Tuning a minibinder against a MafI family immunity protein

The target is a bacterial MafI family immunity protein, or possibly one domain of it: MLKNSNIRLVKVIIDLAIFLEFTSEELLNPDSAIETMEQMAAELQLLNDDEKQEVIKLFQDLSDNYTGEAYDYVKGLPEFLGLI

The starting design, a 94-residue minibinder, is our first reference: SSGGPPLIRFYRMIMRLIFAKSPEEIREILREYIEERMRASKKYDKERLERLEEFIRRWLEIYRDKVSEELREKILEVAEEVVEEFIKKLEEAQ

A model of the two together, with the target as the first chain:
């Protein structure tokens, strides 16, 4: 069952991931970005299979709200985060 | 910009490693990544290179369902060798 709160939380995850990916290394150390993404992915790995499928669908549904490089990146996030 | 998105380049490298078919392929994937990072960033120095092996280890755990224990161990073994190779190159260039 999808809740509005889950949609909002996945949107926050997406926007933070975009920040980590596209922020210049002058402003954000790439090693810190890699480590932060690993921590996010590790937390999502704790979901059971049904919960992972729900989250994957939310990533896919929300990706249509993005364009250009961000869209391409968001489309790849379920795989990058190890959910697929 | 020569500083293209570093996270997707890292993800791509890891994904290529988990589908590698030989130690030689693992080595080439790692060399390509390190060379690309060094060309793209003057800040990719010895310290970041030393951390690369640890990042690979942690991300292989994220993908543990996609990689056999045997392949994971081989990737880490080759990564240690390649990282040391590039650290020596950096030290020789100083």
């Amino acid at each position: 069952m999808l809740k509005n709160s889950n949609i909002r939380l996945v949107k926050v995850i997406i926007d933070l991931a975009i920040f980590l990916e596209f922020t210049s290394e002058e402003l954000l150390n790439p090693d810190s970005a890699i480590e932060t993404m690993e921590q996010m992915a590790a937390e999502l790995q704790l979901l059971n299979d049904d919960e992972k499928q729900e989250v994957i669908k939310l990533f896919q549904d929300l990706s249509d709200n993005y364009t250009g490089e961000a869209y391409d990146y968001v489309k790849g996030l379920p795989e990058f985060l190890g959910l697929i | 910009s020569s500083g293209g998105p570093p996270l997707i380049r890292f993800y791509r490298m890891i994904m290529r490693l988990i589908f590698a078919k030989s130690p030689e392929e693992i080595r080439e994937i790692l060399r390509e990544y390190i060379e690309e990072r060094m060309r793209a960033s003057k800040k990719y120095d010895k310290e970041r290179l030393e951390r690369l092996e640890e990042f690979i280890r942690r991300w292989l755990e994220i993908y543990r369902d996609k990689v056999s224990e045997e392949l994971r161990e081989k990737i880490l073994e080759v990564a240690e060798e390649v990282v040391e190779e590039f650290i020596k190159k950096l030290e020789e260039a100083q």

All structures and binding effects here come from computation, not measurement.

The first trial evaluates Y63Q, in the binder's third helix, and the predicted effect on binding is unfavorable. The tyrosine hydrogen-bonds to the backbone of target F80 and rests against F80 and G82. Glutamine keeps that bond and adds one to the backbone of target E79, but gives up the ring's packing, while binder I62 loses touch with target A42. An extra hydrogen bond apparently cannot replace that close fit, and Y63 stays.

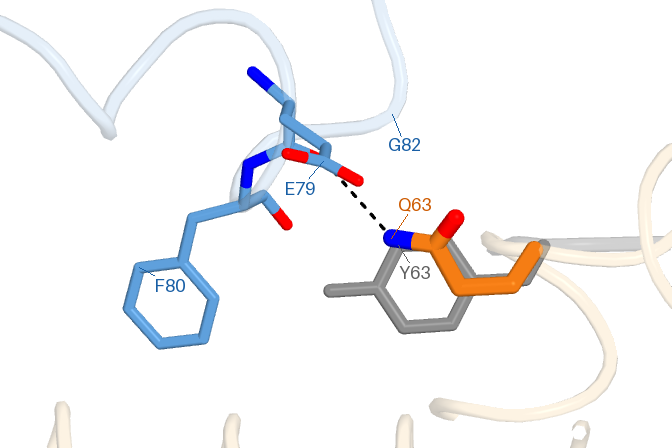
Y63Q near target E79, F80 and G82, with the old side chain in gray, the new one in orange and the target's residues in blue. In every panel, a dashed line is a polar contact in that particular model; a bond that most other predictions lack is treated as absent in the text.

Carrying Y11K and R58E, the binder is expected to attach far less firmly. In the reference, Y11 in the first helix lies against target Y73 and F80, and R58 in the third forms a salt bridge with target E35 beside E38. The variant has no reliable modelled pose, so its contacts are unknown. Putting a charge against aromatic rings and an acid among acids could each be costly, but the pair cannot be separated. Both are dropped.

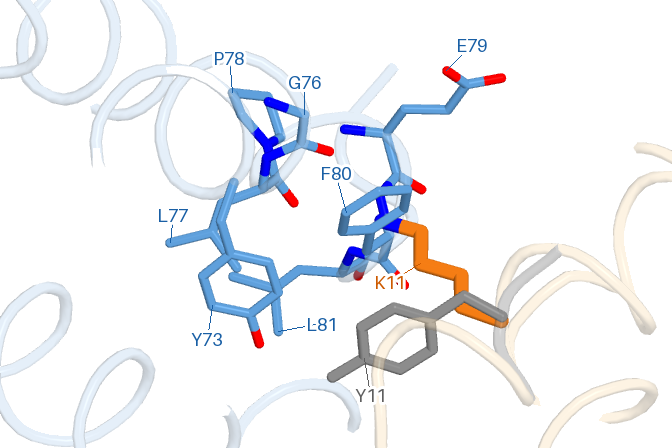
Y11K, overlaid on the reference pose, with target Y73 and the stretch from G76 to L81.

Our model suggests that Y11M with M15W has little effect on recognition of the target. Methionine keeps the tyrosine's contact with target F80 but not with Y73. One turn along the helix, tryptophan touches target E79 just as M15 does, so its extra bulk finds no new partner. The reference is unchanged.

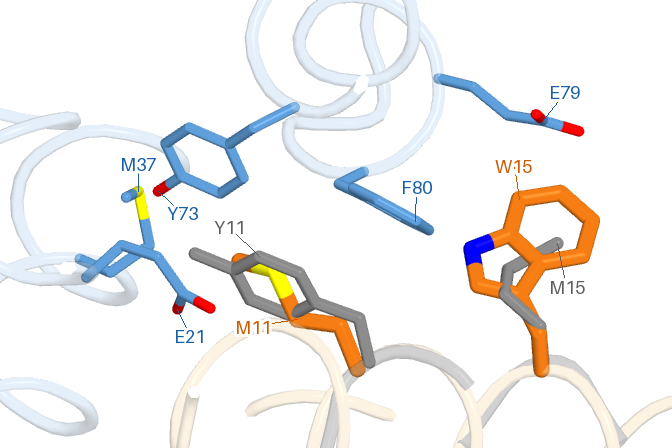
Y11M and M15W with target E21, M37, Y73, E79 and F80.

When P6A is introduced at the start of the first helix, predicted binding improves. Alanine touches target P30, as proline does, and the gains appear elsewhere: binder F55 reaches target E35, and binder R58 adds a salt bridge to target E38. Removing the rigid proline ring may let the binder settle differently, though the local contact does not explain the gain. This design becomes the reference.

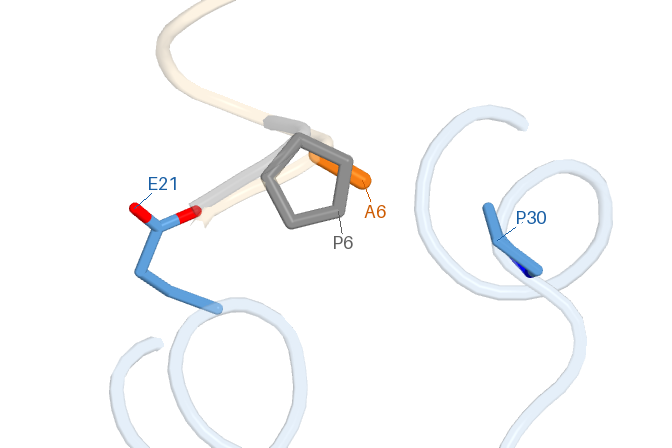
P6A with target E21 and P30.

Introducing F10Y in the first helix is predicted to lower binding. Both rings lie against target I34, and the added hydroxyl finds no hydrogen bond on the target. Binder R48 gains a salt bridge to target D31, while binder R58 loses its bridge to E38. A polar group may be unwelcome at this greasy spot, and we keep F10.

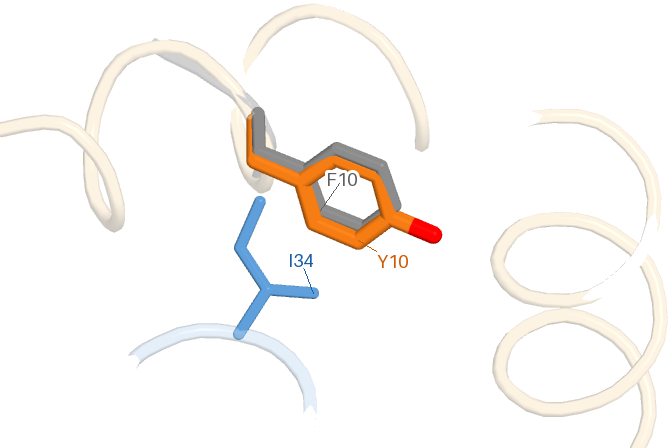
F10Y beside target I34.

With F10I in place, the binder plausibly binds worse in the model. Isoleucine still touches target I34, but binder A6 loses target P30, and binder L7 loses target L20 and E21. New polar contacts, from binder Y11 to target E79 and binder R48 to target D31, do not make up the difference. Being hydrophobic seems insufficient here, and the phenylalanine's shape may help seat the start of the helix. F10 stays again.

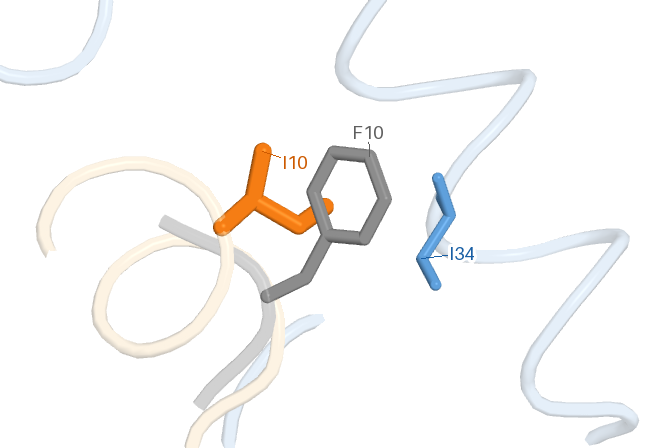
F10I beside target I34.

F10R and W59G are evaluated together, and the computed verdict is strongly unfavorable. Arginine keeps the contact with target I34 and adds a salt bridge to target E38. In the third helix, however, W59 covers target M37, E38, A41 and F80, and glycine makes no lasting contact at all. Binder A6 and L7 also lose some packing. Removing the tryptophan is a likely cost, especially as glycine tends to destabilize helices, but the arginine may share the blame. Neither is kept.

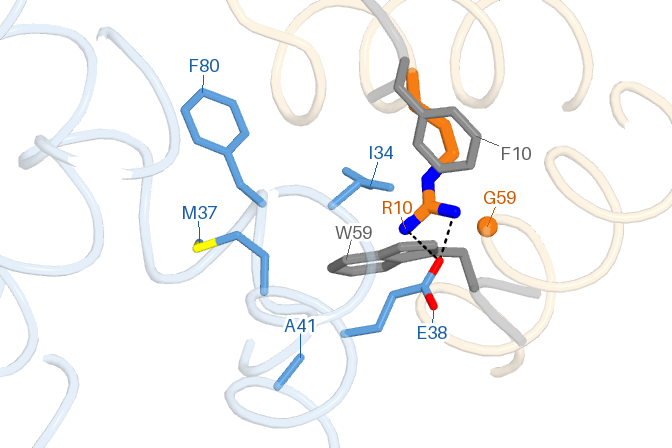
F10R and W59G with target I34, M37, E38, A41 and F80.

Carrying I8M, the binder is predicted to attach more firmly. In the reference, this first-helix residue makes a backbone hydrogen bond to target E21 and touches E21 and Y73. Methionine keeps all of that and also reaches target F80. Its longer, flexible side chain probably fits the two aromatic rings better than branched isoleucine does. Although binder R51 loses a salt bridge to target D31, I8M joins the reference.

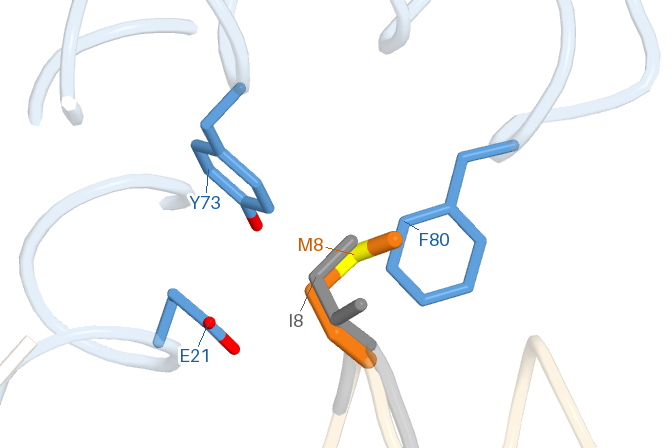
I8M with target E21, Y73 and F80.

Our model suggests that R37L with F55Y hinders recognition. Leucine at 37, in the binder's second helix, gives up the arginine's salt bridge to target D31 and offers no steady contact in return. Tyrosine at 55 keeps the packing against target D31, I34 and E35 and adds a hydrogen bond to E35. Meanwhile, binder R51 and R58 both lose their bridges to target E35, and R58 also loses its bridge to E38. The trade looks poor on this acidic face, whichever substitution drives it, and both are set aside.

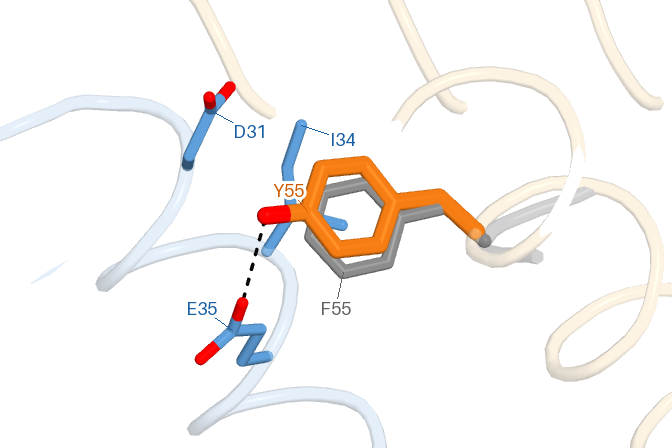
F55Y with target D31, I34 and E35.

When P5G and F55L enter the reference, modelled binding improves. P5, in the loop before the first helix, only grazes target E21, whereas glycine, which has the backbone NH that proline lacks, hydrogen-bonds to it. Binder L7 gains a backbone bond to the same residue. Leucine at 55 keeps the phenylalanine's contacts with target D31, I34 and E35, so a ring seems unnecessary there. Binder R37 and R58 also gain contacts, with target P30 and E35 respectively. The credit cannot be divided, and both substitutions are carried forward.

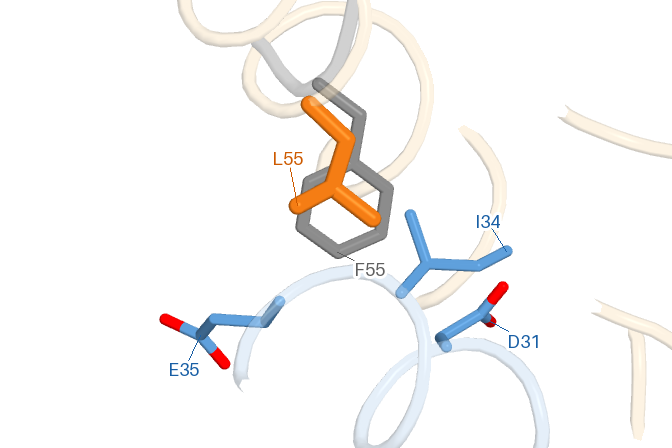
F55L with target D31, I34 and E35.

Introducing R51Q and R58L is expected to leave binding about intact. R51 touches target D31, hydrogen-bonds to S32 and forms a salt bridge with E35, while glutamine only brushes D31 and E35. Leucine at 58 still touches target E38 but forfeits the bridges to E35 and E38. The contacts do not explain why so much can go at so little cost, though exposed salt bridges often contribute little because water competes for the charges. The reference keeps both arginines for now.

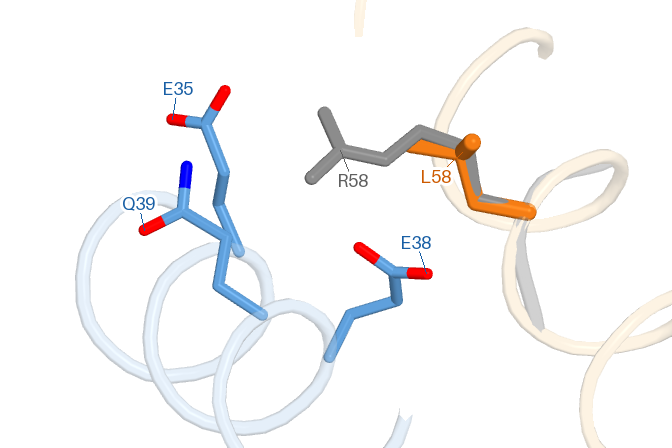
R58L with target E35, E38 and Q39.

With L7F and R51K in place, the model has the binder plausibly binding better. L7 touches target L20, E21, A33, I34, M37 and F80. Phenylalanine keeps the backbone bond to E21 but confines its packing to M37 and F80. Lysine at 51 retains the contact with target D31 and the bridge to E35, losing the bond to S32. Elsewhere, binder W59 loses target F80, and binder E54 sits near the like charge of target E35. These contacts do not account for the gain, although a ring may fit snugly against M37 and F80. The pair goes into the reference.

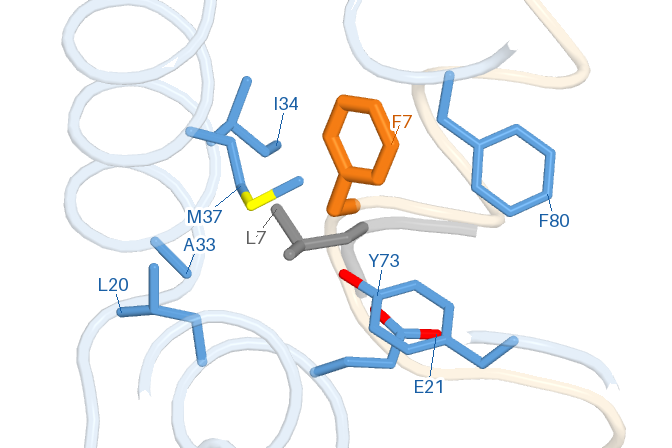
L7F with target L20, E21, A33, I34, M37, Y73 and F80.

M8E and Y63F are evaluated as a pair, and the prediction is unfavorable. Glutamate keeps the backbone bond to target E21, but brings a negative charge next to that acid and loses target Y73. Phenylalanine at 63 lacks the hydroxyl that bonds to the backbone of target F80, and now touches only G82. Either change could weaken the interface, and neither is adopted.

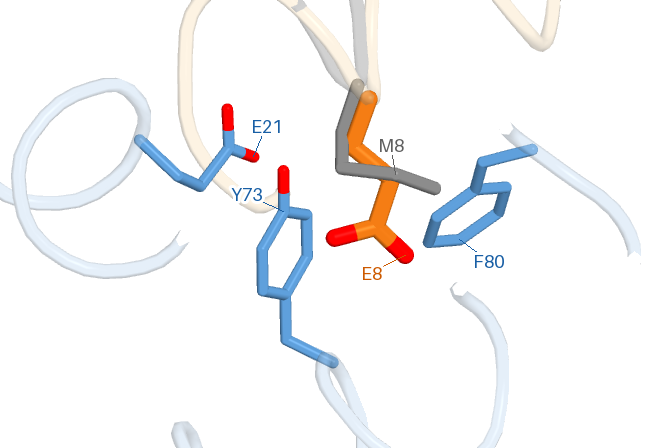
M8E with target E21, Y73 and F80.

Carrying G5R and Y11H, the binder is expected to attach with about equal firmness. Arginine at 5 still bonds to target E21 through its backbone, lies against E21 and F22, and reaches target E69 with a salt bridge. Histidine at 11 keeps the contact with target F80 but loses the hydrogen bond that Y11 makes to target E79 in this reference. A gain may offset a loss, or both may be minor. The reference stands.

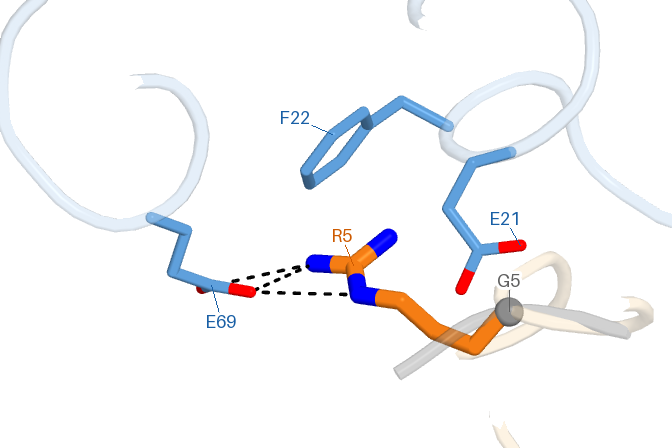
G5R with target E21, F22 and E69.

Our model suggests that K51H hinders recognition. Lysine lies against target D31 and forms a salt bridge with E35, whereas histidine, shorter and mostly uncharged, hardly reaches E35. Binder R37 also switches its bridge from target E25 to D31. Lost reach and charge are a plausible cause, but glutamine was tolerated here alongside R58L, so the cost may depend on the neighbors or on histidine's shape. K51 stays.

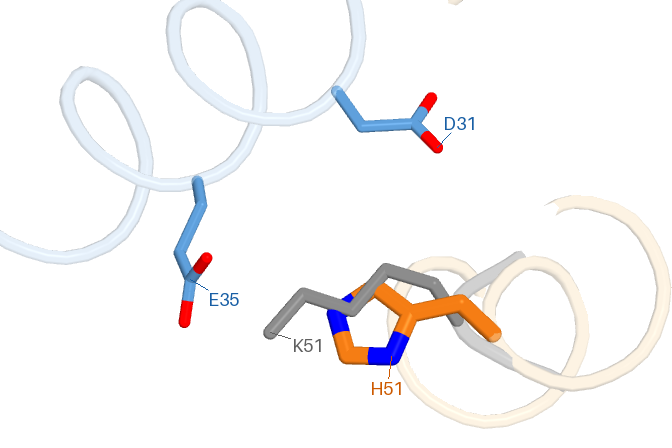
K51H with target D31 and E35.

When Y11F and Y33F are introduced, predicted binding is essentially unchanged. Phenylalanine at 11 keeps the contact with target F80 and gives up the bond to E79, again suggesting that this bond is dispensable. Y33, in the binder's second helix, only skims target I34, and its replacement makes no persistent contact. Neither substitution is taken up.

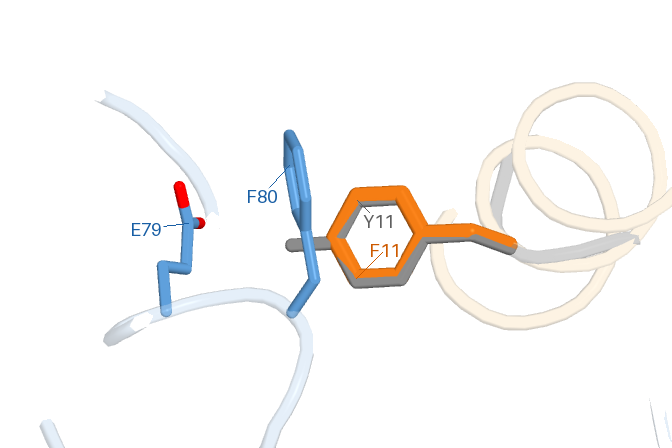
Y11F with target E79 and F80.

The best design overall carries P5G, P6A, L7F, I8M, R51K and F55L. It is predicted to bind far better than the starting design, with a confidently modelled interface.

Its sequence is: SSGGGAFMRFYRMIMRLIFAKSPEEIREILREYIEERMRASKKYDKERLEKLEELIRRWLEIYRDKVSEELREKILEVAEEVVEEFIKKLEEAQ

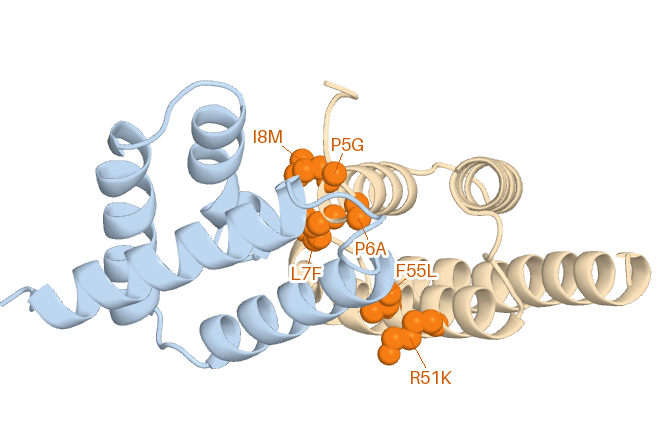
The final complex, with the target in pale blue, the binder in pale orange and the side chains that differ from the start as orange spheres.

The predictions favor a binder that covers the target's hydrophobic surface around I34, M37, A41, Y73 and F80. On the first helix, that means a small alanine at 6, phenylalanine at 7, methionine at 8 and phenylalanine at 10, where tyrosine and isoleucine both fall short. The backbone at binder positions 5, 7 and 8 hydrogen-bonds to target E21. Position 11 is more forgiving, with tyrosine, methionine, histidine and phenylalanine all maintaining contact with target F80, although the replacements were tried only in pairs.

On the third helix, the favored design has leucine at 55, a broad tryptophan at 59, isoleucine at 62 and tyrosine at 63, which supplies both packing and a bond to the target's backbone. Binder K66 adds a bond to the backbone of target I84. Long, basic side chains at binder positions 9, 37, 48, 51 and 58 complement target E25, D31, E35 and E38, though not every salt bridge appears necessary.

The predictions argue against histidine at 51 and against trading close packing for an extra polar contact. From paired substitutions, they also caution against stripping the side chain from 59, charging position 11, and placing acids at 8 or 58, where the target already presents acids of its own.